# Fitting a minibinder's β-sheet to riboflavin kinase

The site on this riboflavin kinase from Betaproteobacteria posed a problem of mixed chemistry. Its helices and loops presented valines, prolines and a tyrosine, interspersed with serines, acidic side chains and exposed backbone. A binder had to cover the nonpolar surface without stranding the polar groups, and the starting design, a 73-residue minibinder, approached it with the face of a β-sheet.

Target sequence: MTPLAMPVEGTVTFGLGEGAGFASLPWLVEQIVAKLGYVPYPGTLNLLMHGENWRLARESMAGATGVAIEPATGFCRAKCFGAELAGGLLATAVVPEVDGYPADKLELLAAVSVRDSLGLHDGDPLRLTLAVV

Starting binder sequence: MKYEWKKVAEGAYLAEVENEKGEKRLAIMVVVKGRLYVAVWKKDIVKAYSETVPEEEIDEVKEKHLKKALKEV

The two are predicted to dock like this:
């Protein structure tokens, strides 16, 4: 009912080869606009997550409803959750529903480049608060 | 204005475009289920437009939205 605010921390990772492709897929763009109200920047911010807070958040998100993203052929279903970053920058955590997805990986979509907006480089620490529903 | 769309998926195109001051911007065009989405980014600022468009009008409408967005970023 009420979203659970879960602070977590990770490290910005280098996003080779996957940036614009996934975030630009028309079936994804259509659903992000319809369900979340923005055209996603064509790239994701990828984080290597760590710590007990992340383990708890991952368990919570696995059991939570979130905002469902229905996949096109060849992709898995995913759930989305709100995320708040520094300066009040809003992003969307995208959690694929597939066995074998790395336990310490978190991908963020946003209306702007998070990397450019926050001046982030690979290896930088990043704290964020997930809104788990 | 001169730019080249690069297809990144079926129905999705990216381009580097220049505004009237010659500053470079990233733009996207996505078409899905008869709806056109156009967005232009300047780092942490975005201008985005969408509208339902008959297929034969897409090129004209995308140019309209692109030009409008480029004046605003």

All structures and binding outcomes here were computed predictions, and none was measured. Each step made one change to the parent sequence, meaning the best design up to that point, and was judged against it.

## The fourth and fifth strands and their connecting loop

In step 1, tyrosine in place of Trp41 in the binder produced far looser predicted binding than the parent sequence. The tryptophan, on the fourth strand, had lain against the target's Val39, Pro40, Tyr41, Pro42 and Val112 and made a hydrogen bond to the backbone of its Ala111. The variant could not be placed on the target with confidence. Tyrosine's smaller ring and differently positioned donor probably could not do both jobs, and the change was dropped.

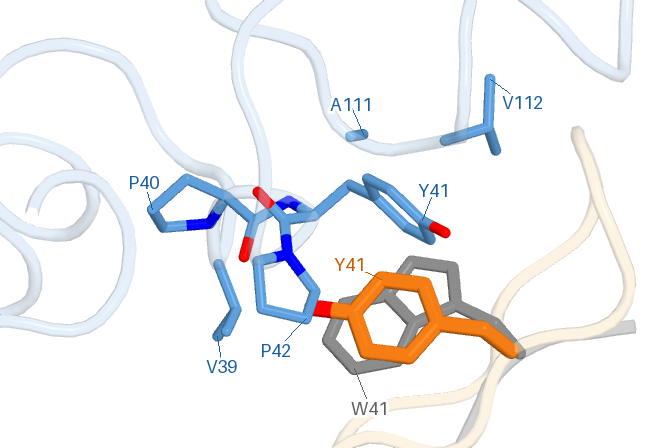
Tyrosine (orange) in place of the binder's Trp41 (gray), laid onto the earlier pose, with target residues Val39 to Pro42, Ala111 and Val112 in blue. Throughout, dashed lines are the polar contacts of just the one model drawn; the discussion ignores those that don't recur across predictions.

Step 2 put arginine in place of the binder's Ala39, and this variant seemed, in the prediction, to bind far less strongly than the parent sequence. The alanine's methyl group, next to Trp41 on the same face of the strand, had rested on the target's Val39. No reliable pose emerged with arginine, whose long, charged side chain plausibly had no room at this close nonpolar contact. Alanine stayed.

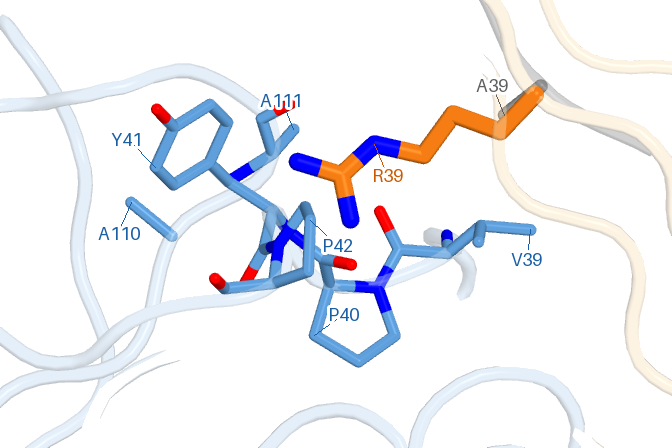
Arginine in place of the binder's Ala39, laid onto the earlier pose, near the target's Val39 to Pro42, Ala110 and Ala111.

Step 3, leucine in place of the binder's Val46, was flagged for a large possible loss of affinity. From the fifth strand, the valine had met the target's Ala111 and Val112, whereas the leucine variant's position on the target was uncertain. Leucine reaches further and favors strands less than β-branched valine does, and either difference might have spoiled the fit. Valine was retained.

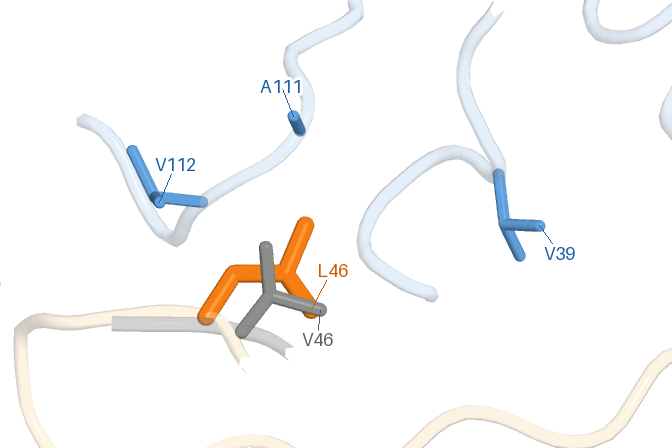
Leucine in place of the binder's Val46, with the target's Val39, Ala111 and Val112.

When asparagine was introduced in place of the binder's Asp44 in step 4, predicted binding improved. The aspartate, in the loop between these strands, had sat against the target's Ser117, while the asparagine only grazed Ser117 and Val112. Closer packing therefore did not account for the gain. A neutral amide may have been more welcome than a carboxylate in the neighborhood of the target's Asp116. Asn44 entered the parent sequence.

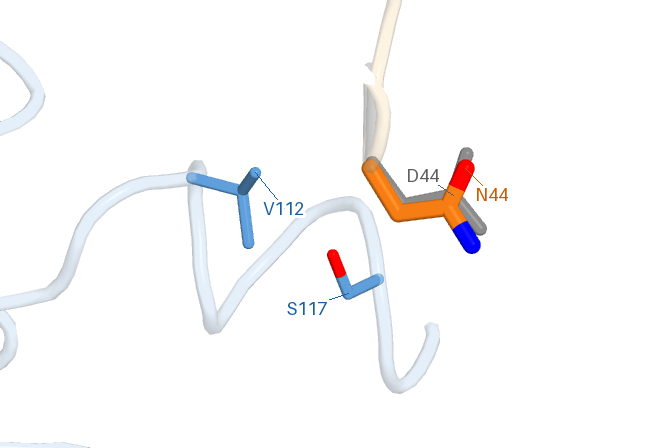
Asparagine in place of the binder's Asp44, with the target's Val112 and Ser117.

Step 5 examined tyrosine in place of the binder's Trp41 again, now alongside Asn44, and the result was a large predicted loss relative to the parent sequence. The tryptophan had still covered the target's Val39 to Pro42 and Val112 and bonded to the Ala111 backbone, and the tyrosine variant again lacked a trustworthy pose. The altered loop apparently did not make up for the missing indole, so tryptophan stayed.

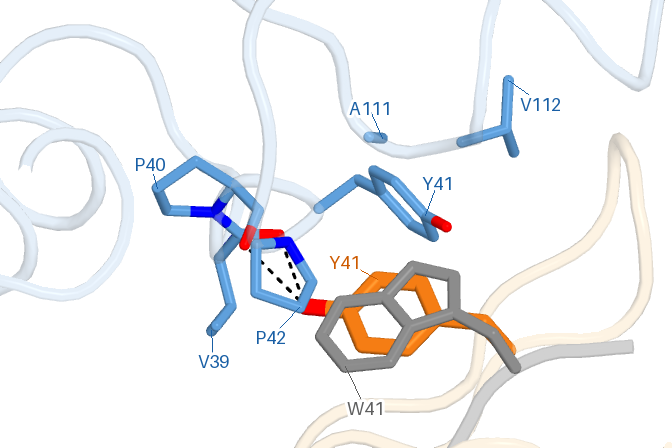
Tyrosine in place of Trp41 in the Asn44 binder, with the target's Val39 to Pro42, Ala111 and Val112.

Introduced in step 6, glycine in place of the binder's Ile45 produced a gain in computed binding. Both residues, on the fifth strand, merely brushed the target's Val112. Elsewhere, the binder's Val8 picked up a contact with the target's Ala20, and its Trp41 lost the one with Val112. This suggested a small adjustment in how the sheet sat, but the contacts gave no clear reason for the gain. Gly45 was carried forward with Asn44.

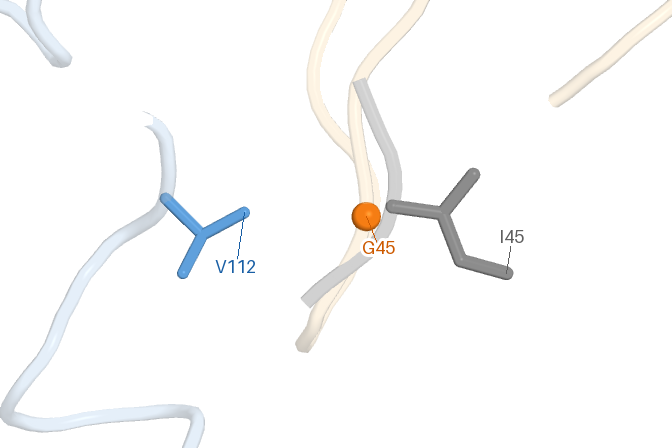
Glycine in place of the binder's Ile45, with the target's Val112.

In step 7, tyrosine in place of the binder's Trp41, compared with this updated parent sequence, produced much looser predicted binding. This time there was a pose to interpret. The tyrosine kept the target's Tyr41 and Pro42 but no longer packed against Val39 or Pro40, and its hydrogen bond went to the backbone of Pro40 instead of Ala111. The binder's Ala39 also came away from the target's Val39. A substitute hydrogen bond seemed poor compensation for the indole's breadth and geometry, and the change was dropped.

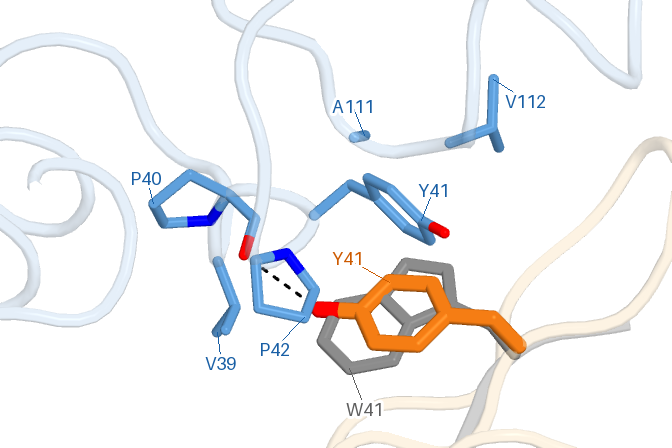
Tyrosine in place of Trp41 in the Asn44 and Gly45 binder, with the target's Val39 to Pro42, Ala111 and Val112.

## The binder's helix

Step 8 put methionine in place of the binder's Lys62, and the variant was predicted to bind more strongly than the parent sequence. Neither side chain made a persistent contact with the target, so the interface offered no explanation. Methionine is uncharged and well suited to helices, and it may have acted indirectly through the binder's own fold or overall charge. Met62 joined Asn44 and Gly45 in the parent sequence.

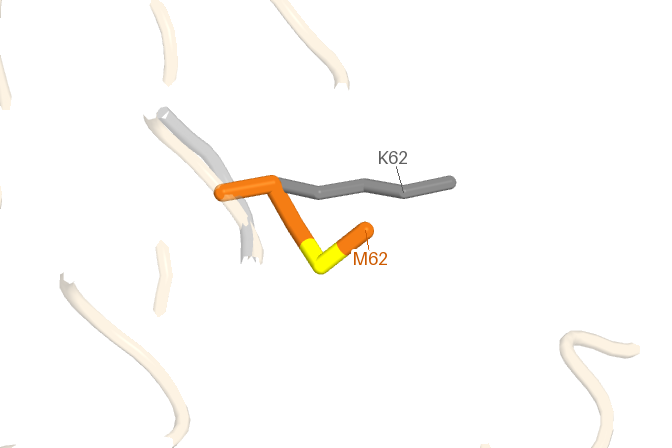
Methionine in place of the binder's Lys62, with no target residue close enough to be drawn.

## The sheet facing the target's Pro26, Val29 and Val39

Step 9, methionine in place of the binder's Val30, raised a flag for a large possible drop in affinity. On the third strand, methionine touched the target's Pro26 and Val29 just as valine had. Three other contacts disappeared, however: the binder's Ile28, Tyr37 and Ala39 parted from the target's Ser24, Val29 and Val39, respectively. The longer side chain probably propped the sheet away from the surface, preserving its own contacts at its neighbors' expense. Valine was kept.

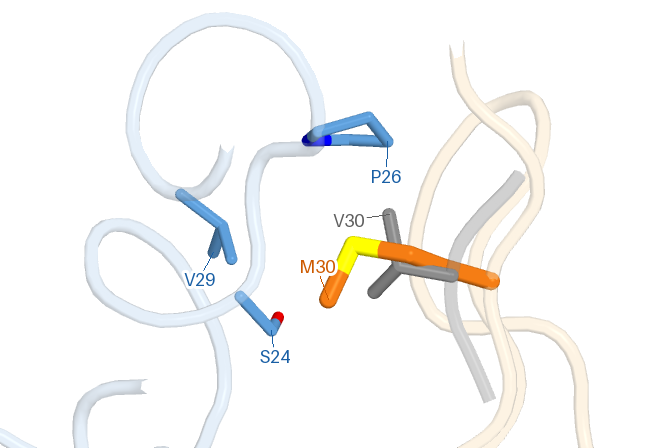
Methionine in place of the binder's Val30, with the target's Ser24, Pro26 and Val29.

When leucine went in place of the binder's Ala39 in step 10, predicted binding declined steeply. The alanine's contact with the target's Val39 gave way to a complex with no dependable pose. Leucine is nonpolar, yet it fared much as arginine had, which pointed to size as the likely shared problem. The parent sequence kept alanine.

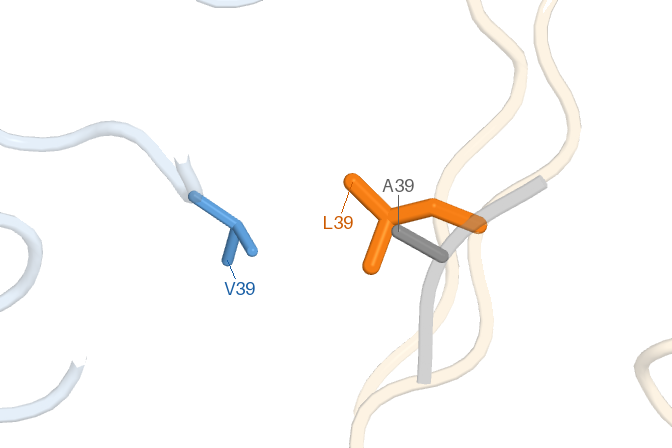
Leucine in place of the binder's Ala39, with the target's Val39.

Step 11 examined valine in place of the binder's Gly11, and the computed result was a large loss relative to the parent sequence. This loop glycine had skimmed the target's Pro26, whereas valine leaned on its Glu30 and the whole pose shifted. The binder's Ala12 and Val30 lost the target's Pro26, and its Ile28 lost Ser24. In exchange, the binder's Ile28 and Tyr37 reached the target's Val39, and its Val32 reached Val33. Valine's bulk or its more restricted backbone may have forced this less favorable arrangement, and glycine stayed.

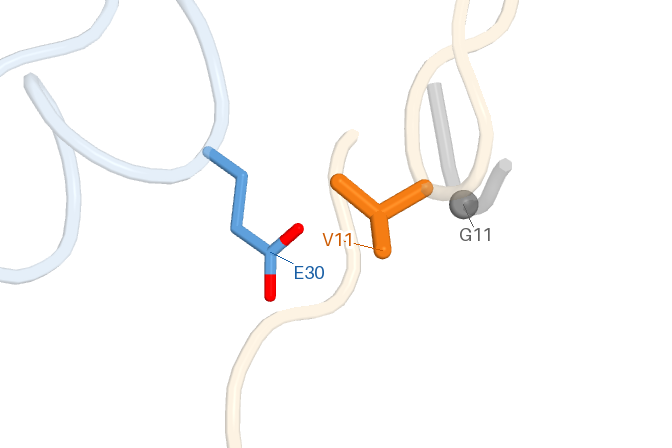
Valine in place of the binder's Gly11 beside the target's Glu30, with the old binder laid onto the new pose.

## Around the target's Pro42 and Val112

Introduced in step 12, valine in place of the binder's Leu14 produced a loss in predicted binding. Leucine had extended from the second strand to the target's Pro42, but the shorter valine held no lasting contact. The binder's Ile28 now met that proline, apparently without making good the loss. Leucine's reach and shape seemed to matter, and it was retained.

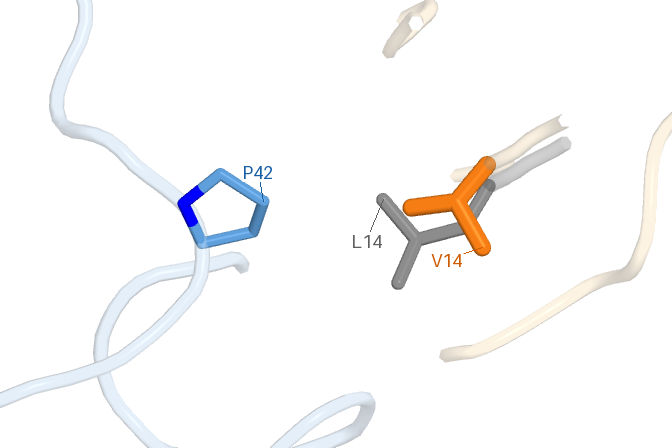
Valine in place of the binder's Leu14, with the target's Pro42.

In step 13, phenylalanine in place of the binder's Gly45 produced predicted binding roughly equivalent to that of the parent sequence. Like glycine, it had only glancing contact with the target's Val112, although the binder's Trp41 regained that residue. Tolerance of so large a ring suggested that this position pointed mostly away from the interface, and that the earlier gain had not simply come from removing bulk. Glycine remained.

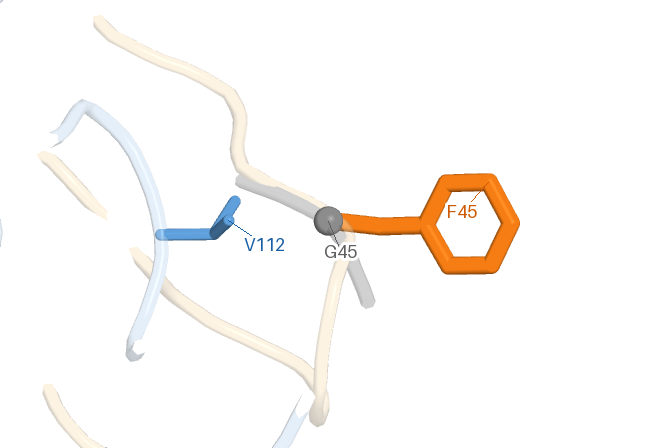
Phenylalanine in place of the binder's Gly45, with the target's Val112.

Step 14 put leucine in place of the binder's Ile28, and in the model the variant seemed to bind about as strongly as the parent sequence. Isoleucine, on the third strand, had pressed against the target's Ser24, while leucine lightly touched Ser24, Val39 and Pro40. Several faint contacts may have stood in for one firmer one, as could happen between isomers of equal size. Isoleucine was left in place.

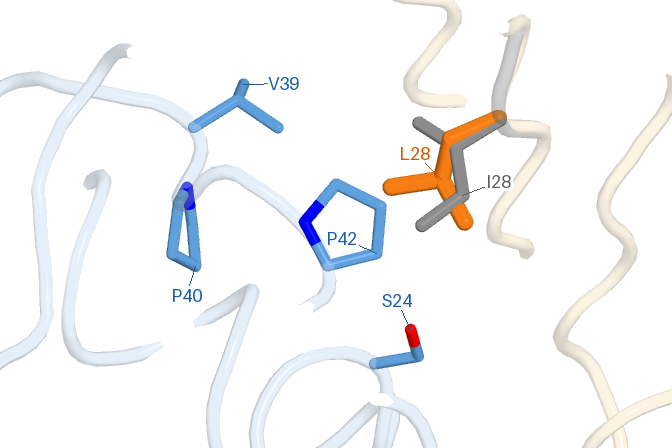
Leucine in place of the binder's Ile28, with the target's Ser24, Val39, Pro40 and Pro42.

Step 15, valine in place of the binder's Gly45, was flagged as probably neutral for predicted affinity. Valine, too, only brushed the target's Val112. The binder's Trp41 gained the target's Val112 but lost its Val39, and the binder's Val46 gained Ala111. With glycine, phenylalanine and valine all comparable here, isoleucine's poorer showing remained unexplained. The change was not adopted.

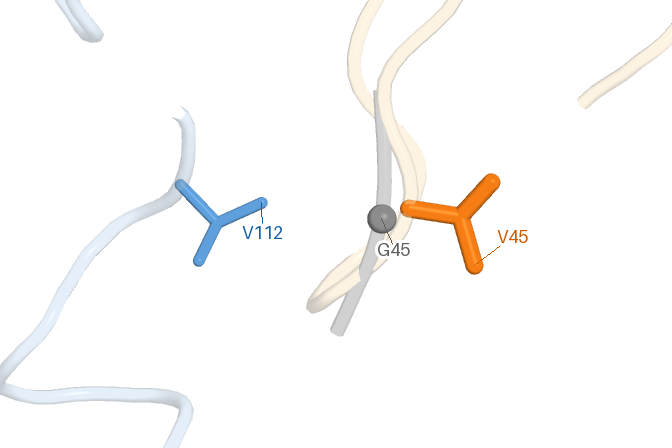
Valine in place of the binder's Gly45, with the target's Val112.

When tyrosine was introduced in place of the binder's Leu14 in step 16, computed binding fell sharply. As with valine, position 14 lost its hold on the target's Pro42 and the binder's Ile28 moved into contact with it. Aromatic rings often stack well on proline, but this one found no stable partner on the target. Both a smaller and a larger residue had now done worse, suggesting a specific fit for leucine, which stayed.

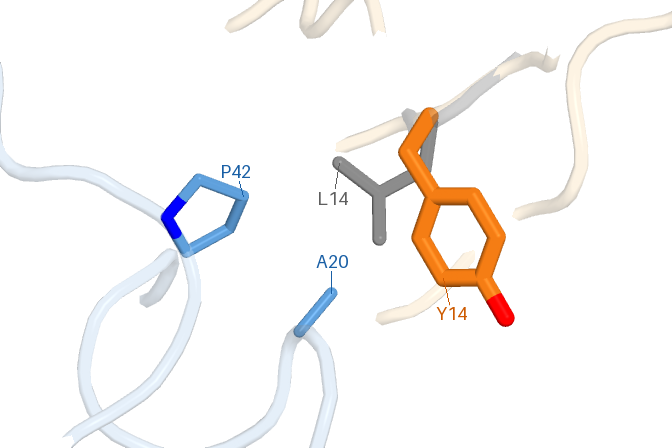
Tyrosine in place of the binder's Leu14, with the target's Ala20 and Pro42.

Step 17 examined isoleucine in place of the binder's Leu26, and the result was a large predicted loss against the parent sequence. From the third strand, leucine had nestled against the target's Tyr41 and Pro42, which isoleucine scarcely reached. The binder's Tyr37 also lost the target's Val29. Moving the branch nearer the backbone probably withdrew bulk from where this patch needed it, and leucine was kept.

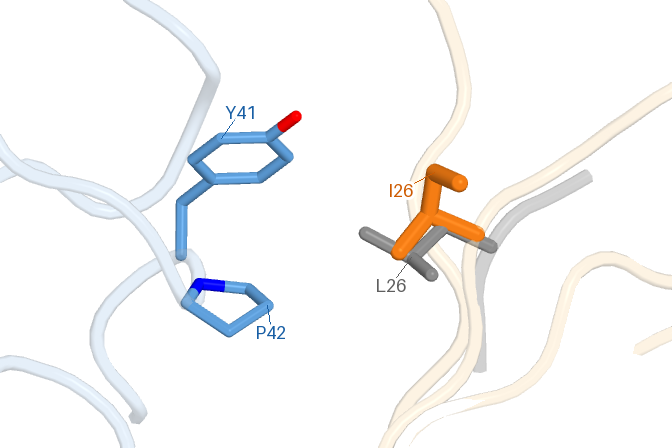
Isoleucine in place of the binder's Leu26, with the target's Tyr41 and Pro42.

## What the predictions favored at this site

The best design overall came from step 8 and carried Asn44, Gly45 and Met62. It was predicted to bind far better than the starting design, with a confidently modelled interface in which its Asn44 made a hydrogen bond to the target's Ser117.

Final binder sequence: MKYEWKKVAEGAYLAEVENEKGEKRLAIMVVVKGRLYVAVWKKNGVKAYSETVPEEEIDEVMEKHLKKALKEV

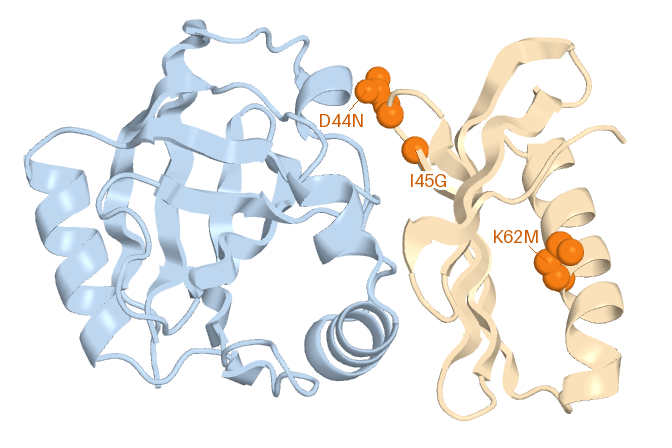
The final complex, with the target in pale blue, the binder in pale orange and the side chains that differ from the start as orange spheres.

The predictions favored a closely fitted nonpolar cover for the target's Val39 to Pro42 loop. In the binder, that meant tryptophan at 41, spanning the loop and bonding to the target's Ala111 backbone, leucines at 14 and 26 against its Pro42, and a small alanine at 39 against its Val39. Compact residues were preferred nearby, with glycine at 11 and valine at 30 by the target's Pro26, and valine at 46. The binder's Ala12, Val32, Tyr37 and Ala48, and the salt bridge from its Lys33 to the target's Glu30, also contributed contacts but were never varied.

At the binder's edge, the predictions preferred a neutral amide to an acid at 44 and, away from the target, methionine to lysine at 62. Position 28 accepted isoleucine or leucine, and position 45 accepted glycine, valine or phenylalanine. They argued against added bulk at binder positions 11, 30, 39 and 46, tyrosine at 41, and reshaping the leucines at 14 and 26, since even chemically conservative changes there cost predicted binding.